# Redesigning a minibinder for a peptidase M15A domain

The surface this binder covers spans helices, strands and loops of a peptidase M15A C-terminal domain-containing protein from Pseudomonadota. It mixes charged side chains with aromatic and aliphatic ones. All structures and binding outcomes here are computed, and none is measured.

Target sequence: MDNIQLSKNFKLSELVKSSTADRHGIDNWPTDPDVIENLKDIAEHILQPVRDYYGVAFAPNSGYRCLELNRLLKSKDNSKHRFGQAVDIEISGIPNKDLAEWIRDNLDYDKILLEFWYDNDPMSGWVHVQYVSPKENRGTCFTINRNGVFTGFRSS

Starting binder, 67 residues: QSEREREQERLERELALLEEEFEKERENFFNYEAENGKINQASYKTMHAYHDKIVLLKKQIKEVKRQ

This is the structural model for those sequences.
Amino acid sequence: MDNIQLSKNFKLSELVKSSTADRHGIDNWPTDPDVIENLKDIAEHILQPVRDYYGVAFAPNSGYRCLELNRLLKSKDNSKHRFGQAVDIEISGIPNKDLAEWIRDNLDYDKILLEFWYDNDPMSGWVHVQYVSPKENRGTCFTINRNGVFTGFRSS
Amino acid sequence: QSEREREQERLERELALLEEEFEKERENFFNYEAENGKINQASYKTMHAYHDKIVLLKKQIKEVKRQ
Repeated sequence: MDNIQLSKNFKLSELVKSSTADRHGIDNWPTDPDVIENLKDIAEHILQPVRDYYGVAFAPNSGYRCLELNRLLKSKDNSKHRFGQAVDIEISGIPNKDLAEWIRDNLDYDKILLEFWYDNDPMSGWVHVQYVSPKENRGTCFTINRNGVFTGFRSS
Repeated sequence: QSEREREQERLERELALLEEEFEKERENFFNYEAENGKINQASYKTMHAYHDKIVLLKKQIKEVKRQ
């Protein structure tokens, strides 16, 4: 299995690693060329610009999910993770609300979800980002935390 | 292996299991919302309970690493 360079600082292995898959003996390595192209797209359009701007090395917490892994997690077969169109990220030292806002203000994206971020802990939570294509990207933003699900980015 | 290292390994295994359960409940929550156009309050509360446990466990691991 080739560890393809998806962008300047991101390799395929970083977008497909999963401790859940490993614990269950699931091979989470993609073989579909369309998935690999989607992973290249999200690396080039989301991950690499973020890496370039902040100058801090990171890897996604979660990225591609094969069908078996996705079903183990009780997710729908058409989840964006199934097709390499979603990543969950956080960067050490960067508040996740700031990260979400920078992506919203500077990049093209399908959906951003600020998850479990609280203003009394700027390092809390993570950022979920979806990328499809310039024609199909919706550019929507949501927050989910202890207080509910909201349009836009908010603390509580 | 020192006692601190054994404790850290035990806590990290517990964390991995909690994170898996949280992932499952997070996906269940989003699937229900996508299908029904409304939040399942029981799923939402369960997801938050797992998240709270994860936060506390991460604090424990950080504390063990400082010793």

The binder meets the target with two helices and the loop between them. Each step makes replacements in the binder and is compared with the parent sequence, the best design so far.

## Step 1: leucine 17 to methionine, arginine 26 to leucine

Problem: How does helix 1 fare with these two hydrophobic replacements?

Solution: The variant ranks worse and cannot be placed reliably on the target. Leu17 only grazes target Arg23, whereas Arg26 forms salt bridges with target Asp88 and Glu115 and a hydrogen bond with His128. Leucine can do neither, a plausible cause, though the replacements are not separated.

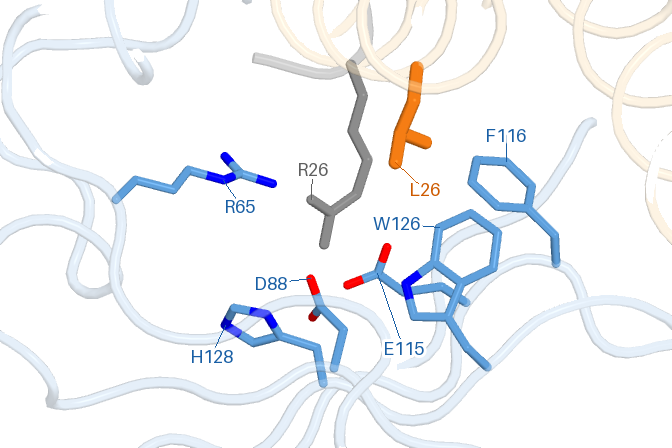
Arginine 26 to leucine near target Asp88, Glu115 and His128, with the old side chain gray, the new one orange and target residues blue. In every panel, a dashed line is a polar contact in that particular model; the text follows the consensus of the predictions, so the two can differ.

## Step 2: glutamate 27 to tyrosine

Problem: Can an aromatic ring replace this acid in helix 1?

Solution: Predicted binding is reduced, and no dependable pose emerges. Glu27 pairs with target Arg65 and hydrogen-bonds to Ser75. Tyrosine removes the charge and adds bulk, either of which might matter.

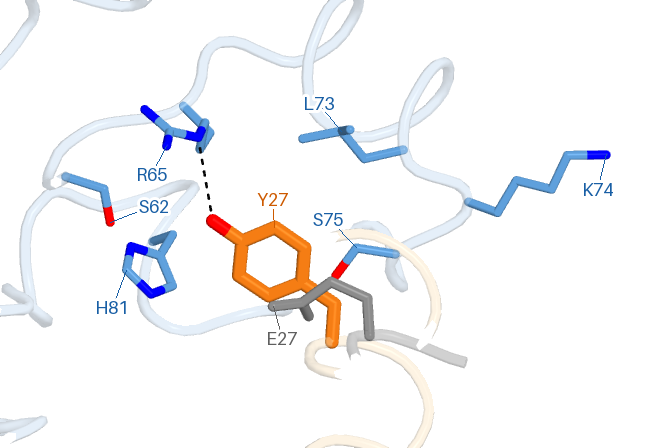
Glutamate 27 to tyrosine near target Arg65 and Ser75.

## Step 3: asparagine 28 to isoleucine, phenylalanine 30 to leucine

Problem: What comes of placing two aliphatic side chains late in helix 1?

Solution: The pair ranks better and becomes the parent sequence. Asn28 has no steady partner, while Ile28 rests against target Lys74, whose long carbon chain suits a hydrophobic neighbour. Leu30 gives up most of phenylalanine's contact with target Leu113 and Ile144. Neither replacement can be credited alone.

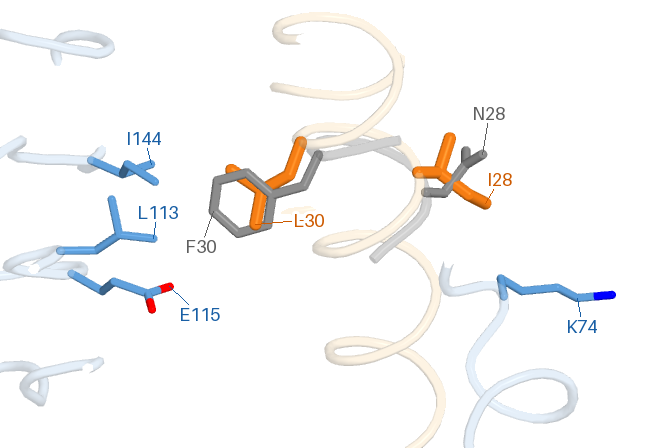
Asparagine 28 to isoleucine and phenylalanine 30 to leucine near target Lys74, Leu113 and Ile144.

## Step 4: arginine 26 to asparagine

Problem: Will a short polar side chain serve here?

Solution: It underperforms in silico, with an uncertain pose. Asparagine lacks the reach and charge for arginine's salt bridge to target Glu115, which suggests that polarity alone is insufficient.

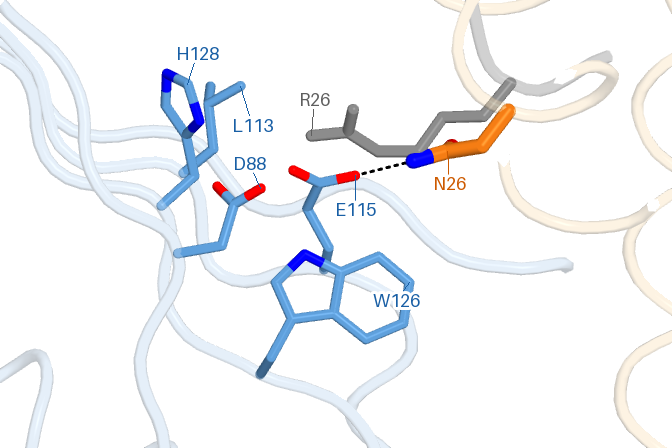
Arginine 26 to asparagine near target Asp88, Glu115 and His128.

## Step 5: glutamate 27 to arginine, isoleucine 28 to phenylalanine

Problem: How do a charge reversal and a neighbouring ring affect helix 1?

Solution: Predicted binding is greatly reduced, and the placement is unreliable. Arg27 may be repelled by target Arg65, the partner of Glu27. Phe28 could also fit poorly where isoleucine meets target Lys74.

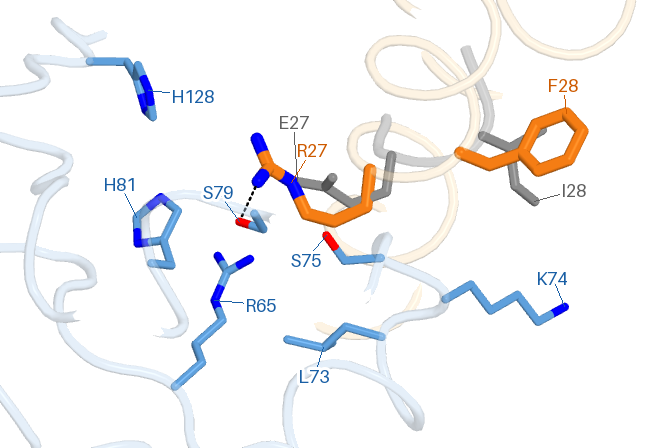
Glutamate 27 to arginine and isoleucine 28 to phenylalanine near target Arg65 and Lys74.

## Step 6: glutamate 23 to aspartate, isoleucine 28 to alanine, histidine 51 to phenylalanine

Problem: What if two side chains shrink in helix 1 while one grows in helix 2?

Solution: This combination ranks worse. In the parent sequence, Glu23 touches target Leu73, Ile28 touches Lys74, and His51 lies against Phe116 and Trp126. Without a trustworthy new pose, the contacts cannot identify the cause.

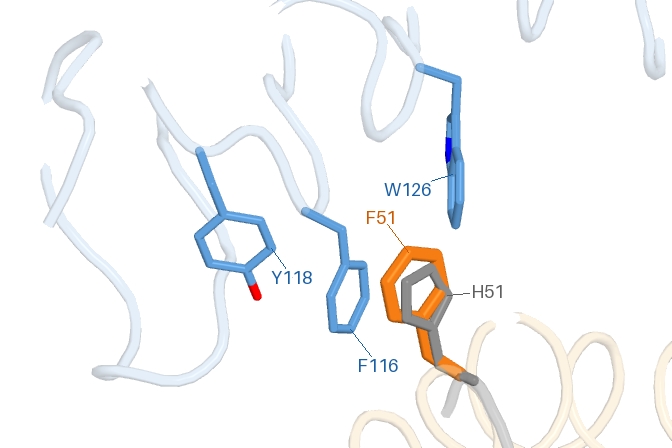
Histidine 51 to phenylalanine near target Phe116 and Trp126.

## Step 7: histidine 48 to threonine

Problem: What does a small, branched side chain do in helix 2?

Solution: It is expected to enhance affinity greatly and joins the parent sequence. Both histidine and threonine touch target Phe116 and Arg146, so the contacts do not explain the gain. The smaller residue may simply fit more easily.

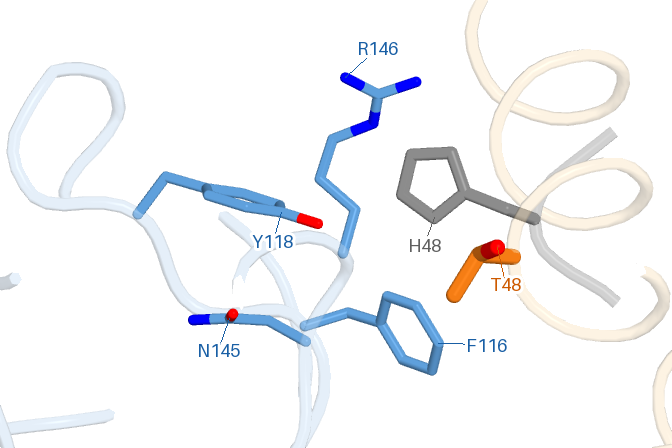
Histidine 48 to threonine near target Phe116 and Arg146.

## Step 8: glutamate 35 to glutamine

Problem: Does the charge near the end of helix 1 matter?

Solution: Predicted binding is essentially unchanged, so the parent sequence stays. Gln35 loses the salt bridge to target Lys76, while binder Glu33 gains one to target Lys111. Either the first is worth little or the second compensates.

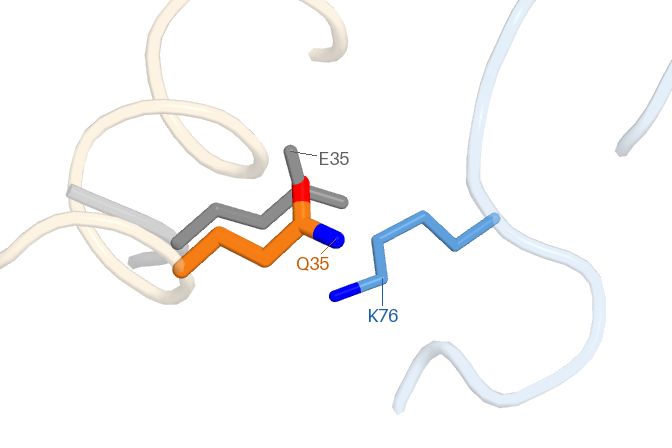
Glutamate 35 to glutamine beside target Lys76.

## Step 9: histidine 51 to asparagine

Problem: How does helix 2 respond when this ring becomes an amide?

Solution: The variant outperforms the parent sequence in silico and replaces it. Asn51 keeps contact with target Phe116 but loses Trp126. A compact polar group may suit this aromatic edge, though no new contact explains the improvement.

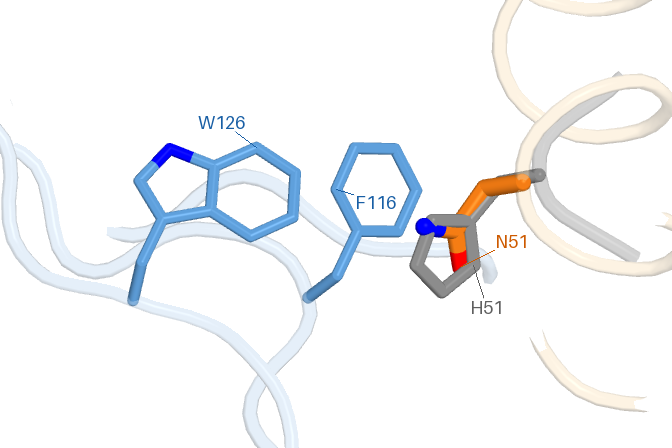
Histidine 51 to asparagine near target Phe116 and Trp126.

## Step 10: glutamate 23 to glutamine, lysine 24 to tryptophan

Problem: What follows when adjacent charges in helix 1 become neutral?

Solution: The design ranks worse. Gln23 loses glutamate's salt bridge to target Arg65. Trp24 touches target Lys74 but, unlike lysine, misses Leu73. Either loss could contribute.

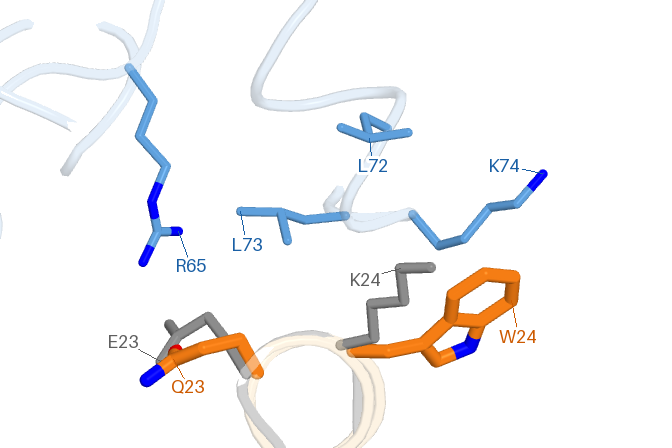
Glutamate 23 to glutamine and lysine 24 to tryptophan near target Arg65, Leu73 and Lys74.

## Step 11: glutamate 27 to tyrosine

Problem: How does this replacement behave in the current parent sequence?

Solution: It is again expected to reduce affinity. Tyr27 now lies against target Arg65, Leu73, Ser75 and His81 and hydrogen-bonds to Arg65. However, the salt bridge and the hydrogen bond to Ser75 vanish, and binder Arg26 sits less closely against target Glu115. Broader contact need not mean a better fit.

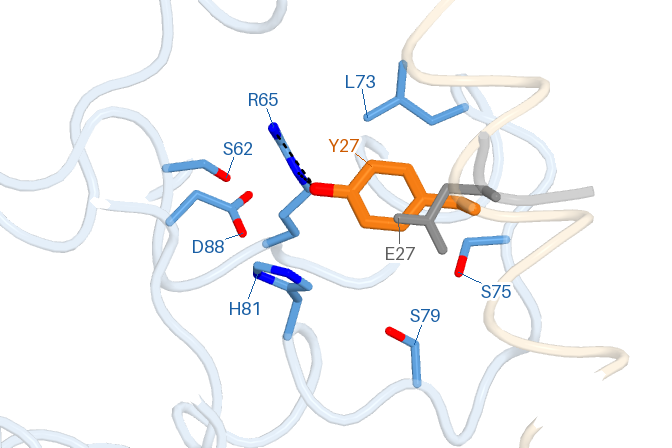
Glutamate 27 to tyrosine near target Arg65, Leu73, Ser75 and His81.

## Step 12: glutamate 20 to lysine, glutamate 27 to glutamine, glutamate 35 to valine

Problem: What happens when helix 1 gives up three acids?

Solution: The variant ranks far worse. Lys20 loses glutamate's salt bridge to target Arg23 and hydrogen bond to His24, perhaps being repelled by that arginine. Gln27 drops the bridge to target Arg65 and shifts its hydrogen bond from Ser75 to Ser79, while Val35 loses target Lys76. The individual effects are unresolved.

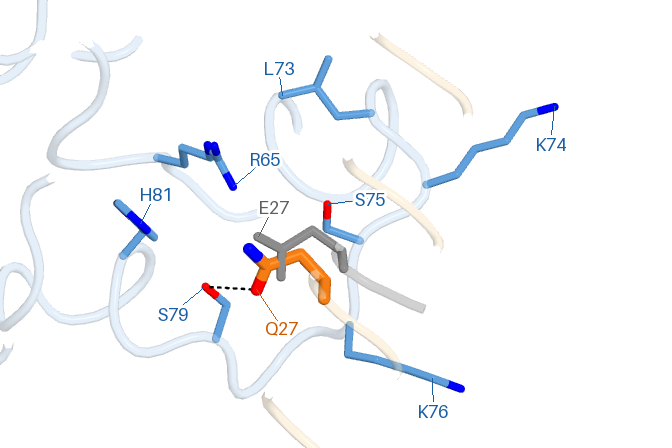
Glutamate 27 to glutamine near target Arg65, Ser75 and Ser79.

## Step 13: glutamate 27 to glutamine, isoleucine 39 to valine

Problem: How does this amide fare alongside a smaller loop residue?

Solution: Predicted binding is improved, and both replacements carry forward. Gln27 keeps the hydrogen bond to target Ser75, and Val39 still touches target Val149. Binder Glu23 settles against target Arg65, which may make a charge at binder position 27 unnecessary. Credit belongs to the pair.

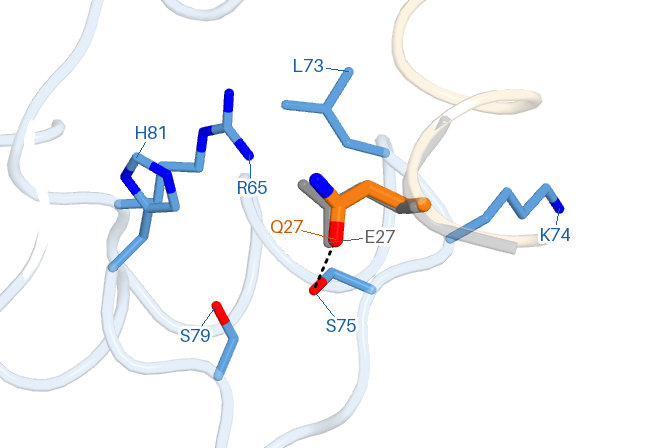
Glutamate 27 to glutamine near target Arg65 and Ser75.

## Step 14: glutamate 23 to lysine, phenylalanine 29 to methionine, tyrosine 44 to leucine

Problem: What results from a charge reversal plus the removal of a ring from each helix?

Solution: A large drop in affinity is predicted. Lys23 loses the bridge to target Arg65, and Met29 meets target Val149 instead of Ile144. Leu44 cannot make tyrosine's hydrogen bonds to the backbone of target Asn145, Arg146 and Gly148. Binder Arg26 also loses target Asp88 and His128, so several causes are possible.

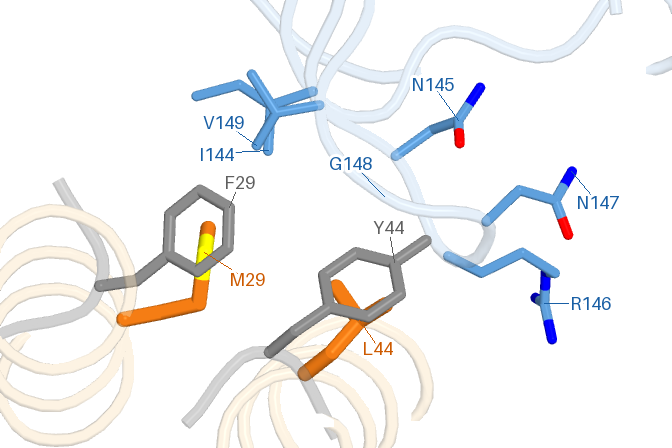
Tyrosine 44 to leucine and phenylalanine 29 to methionine beside target Ile144 through Val149.

## Step 15: asparagine 31 to serine, glutamate 33 to leucine, asparagine 40 to glutamate

Problem: How do these replacements in late helix 1 and the loop work together?

Solution: They rank better and enter the parent sequence. Leu33 reaches target Val149, a hydrophobic match where glutamate has no steady partner. Ser31 still touches target Lys76 but loses the hydrogen bond to the Lys74 backbone, and position 40 makes no lasting contact with either residue in place. The new hydrophobic contact may help, but it is not isolated.

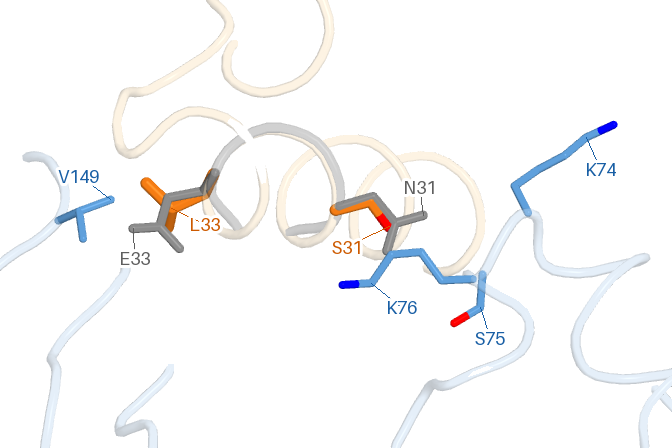
Asparagine 31 to serine and glutamate 33 to leucine near target Lys74, Lys76 and Val149.

## Step 16: isoleucine 28 to glutamine, tyrosine 44 to glutamate

Problem: Can each helix accept a more polar side chain?

Solution: The variant underperforms by a wide margin in silico. Gln28 only brushes target Lys74. Glu44 touches target Arg146 without forming a salt bridge, and tyrosine's hydrogen bonds to that loop's backbone disappear. Both losses may count.

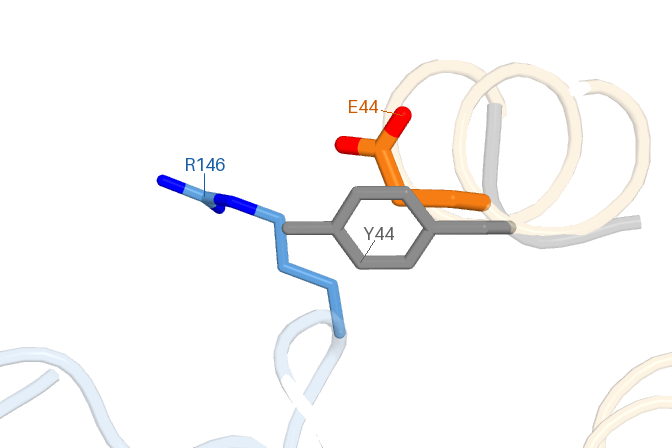
Tyrosine 44 to glutamate beside target Arg146, with the old binder laid onto the new pose.

## Step 17: arginine 26 to glutamine, serine 31 to proline

Problem: How does helix 1 take an amide and a proline?

Solution: It ranks far worse, with no reliable pose. Glutamine cannot form arginine's salt bridges to target Asp88 and Glu115. Proline, replacing a serine beside target Lys76, may also distort the helix because it lacks a backbone hydrogen-bond donor.

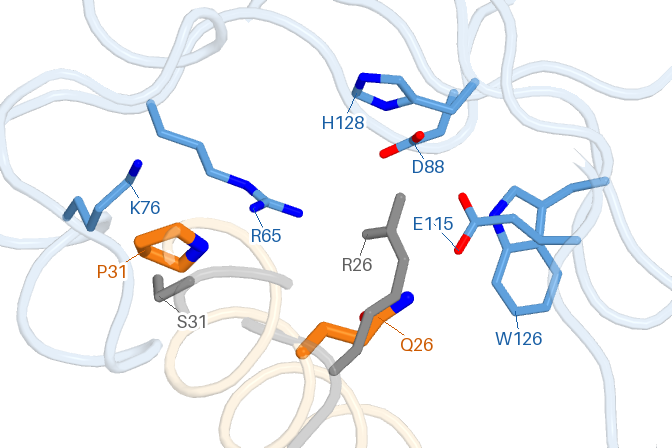
Arginine 26 to glutamine and serine 31 to proline near target Lys76, Asp88 and Glu115, with the variant laid onto the earlier design's pose.

## Step 18: leucine 33 to tyrosine

Problem: What does a ring do at this position in helix 1?

Solution: Predicted binding is about the same, and leucine stays. Both side chains rest against target Val149, so this spot appears to accept either shape.

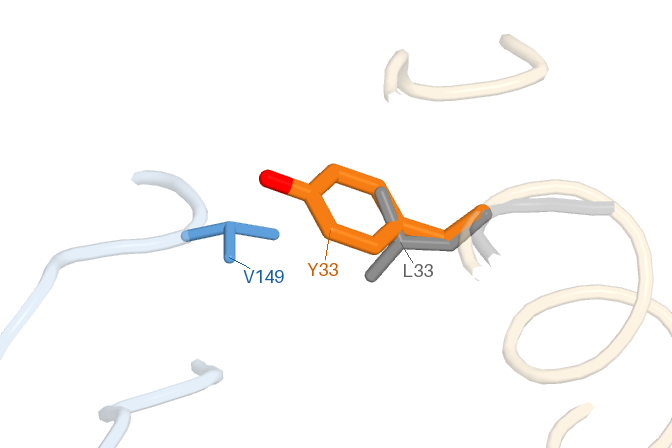
Leucine 33 to tyrosine beside target Val149.

## Step 19: glutamate 20 to isoleucine, lysine 24 to alanine

Problem: Can nonpolar residues replace these charges on successive turns of helix 1?

Solution: The pair is expected to reduce affinity. Ile20 touches target Thr20 and Leu73 but forfeits the polar bonds to Arg23 and His24. Ala24 loses target Leu73, and the backbone hydrogen bond from binder Ala16 to target Arg23 also goes. The new hydrophobic contact apparently does not compensate.

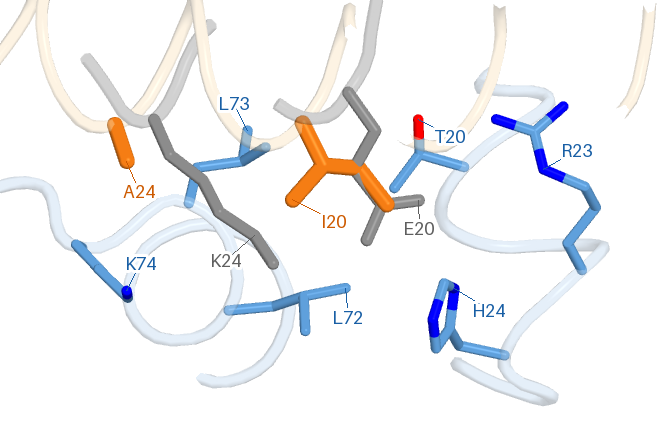
Glutamate 20 to isoleucine and lysine 24 to alanine near target Arg23, His24 and Leu73.

## The resulting design

The overall best is the design from step 15. It ranks far better than the start and has a confidently predicted interface.

Final binder: QSEREREQERLERELALLEEEFEKERQIFLSYLAENGKVEQASYKTMTAYNDKIVLLKKQIKEVKRQ

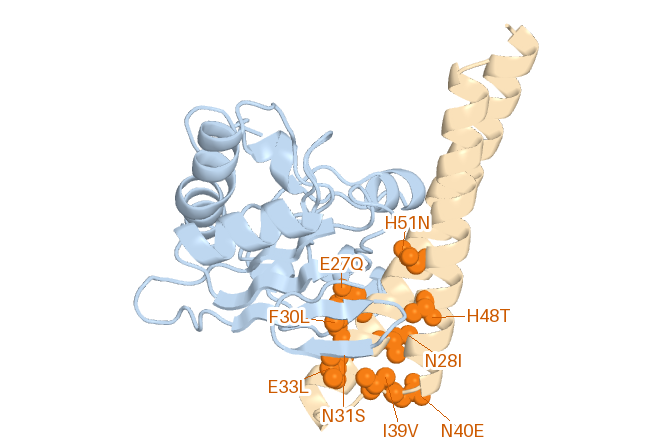
The whole final complex, with the target pale blue, the binder pale orange and side chains that differ from the start as orange spheres.

## What this target wants from a binder

The predictions favor complementary charges along helix 1: binder Arg26 facing target Asp88, Glu115 and His128, Glu20 facing target Arg23 and His24, and Glu23 facing target Arg65. Only the arginine is tested alone. Binder position 27 suits glutamate or glutamine, both able to hydrogen-bond to target Ser75.

The favored design also has hydrophobic contacts. Binder Phe22 meets target Phe116 and Trp126, Ile28 meets target Lys74, and Phe29, Leu33 and Val39 gather around target Val149. In helix 2, the predictions favor compact Thr48 and Asn51 beside target Phe116, with the clearest single gain at position 48. They also favor keeping binder Tyr44 to bond with the target backbone at Asn145, Arg146 and Gly148.

The predictions argue against neutral residues at binder position 26 and tyrosine at 27. Positive charges at 20, 23 or 27, proline at 31 and removal of Tyr44 also look best avoided, although each is seen only alongside other replacements.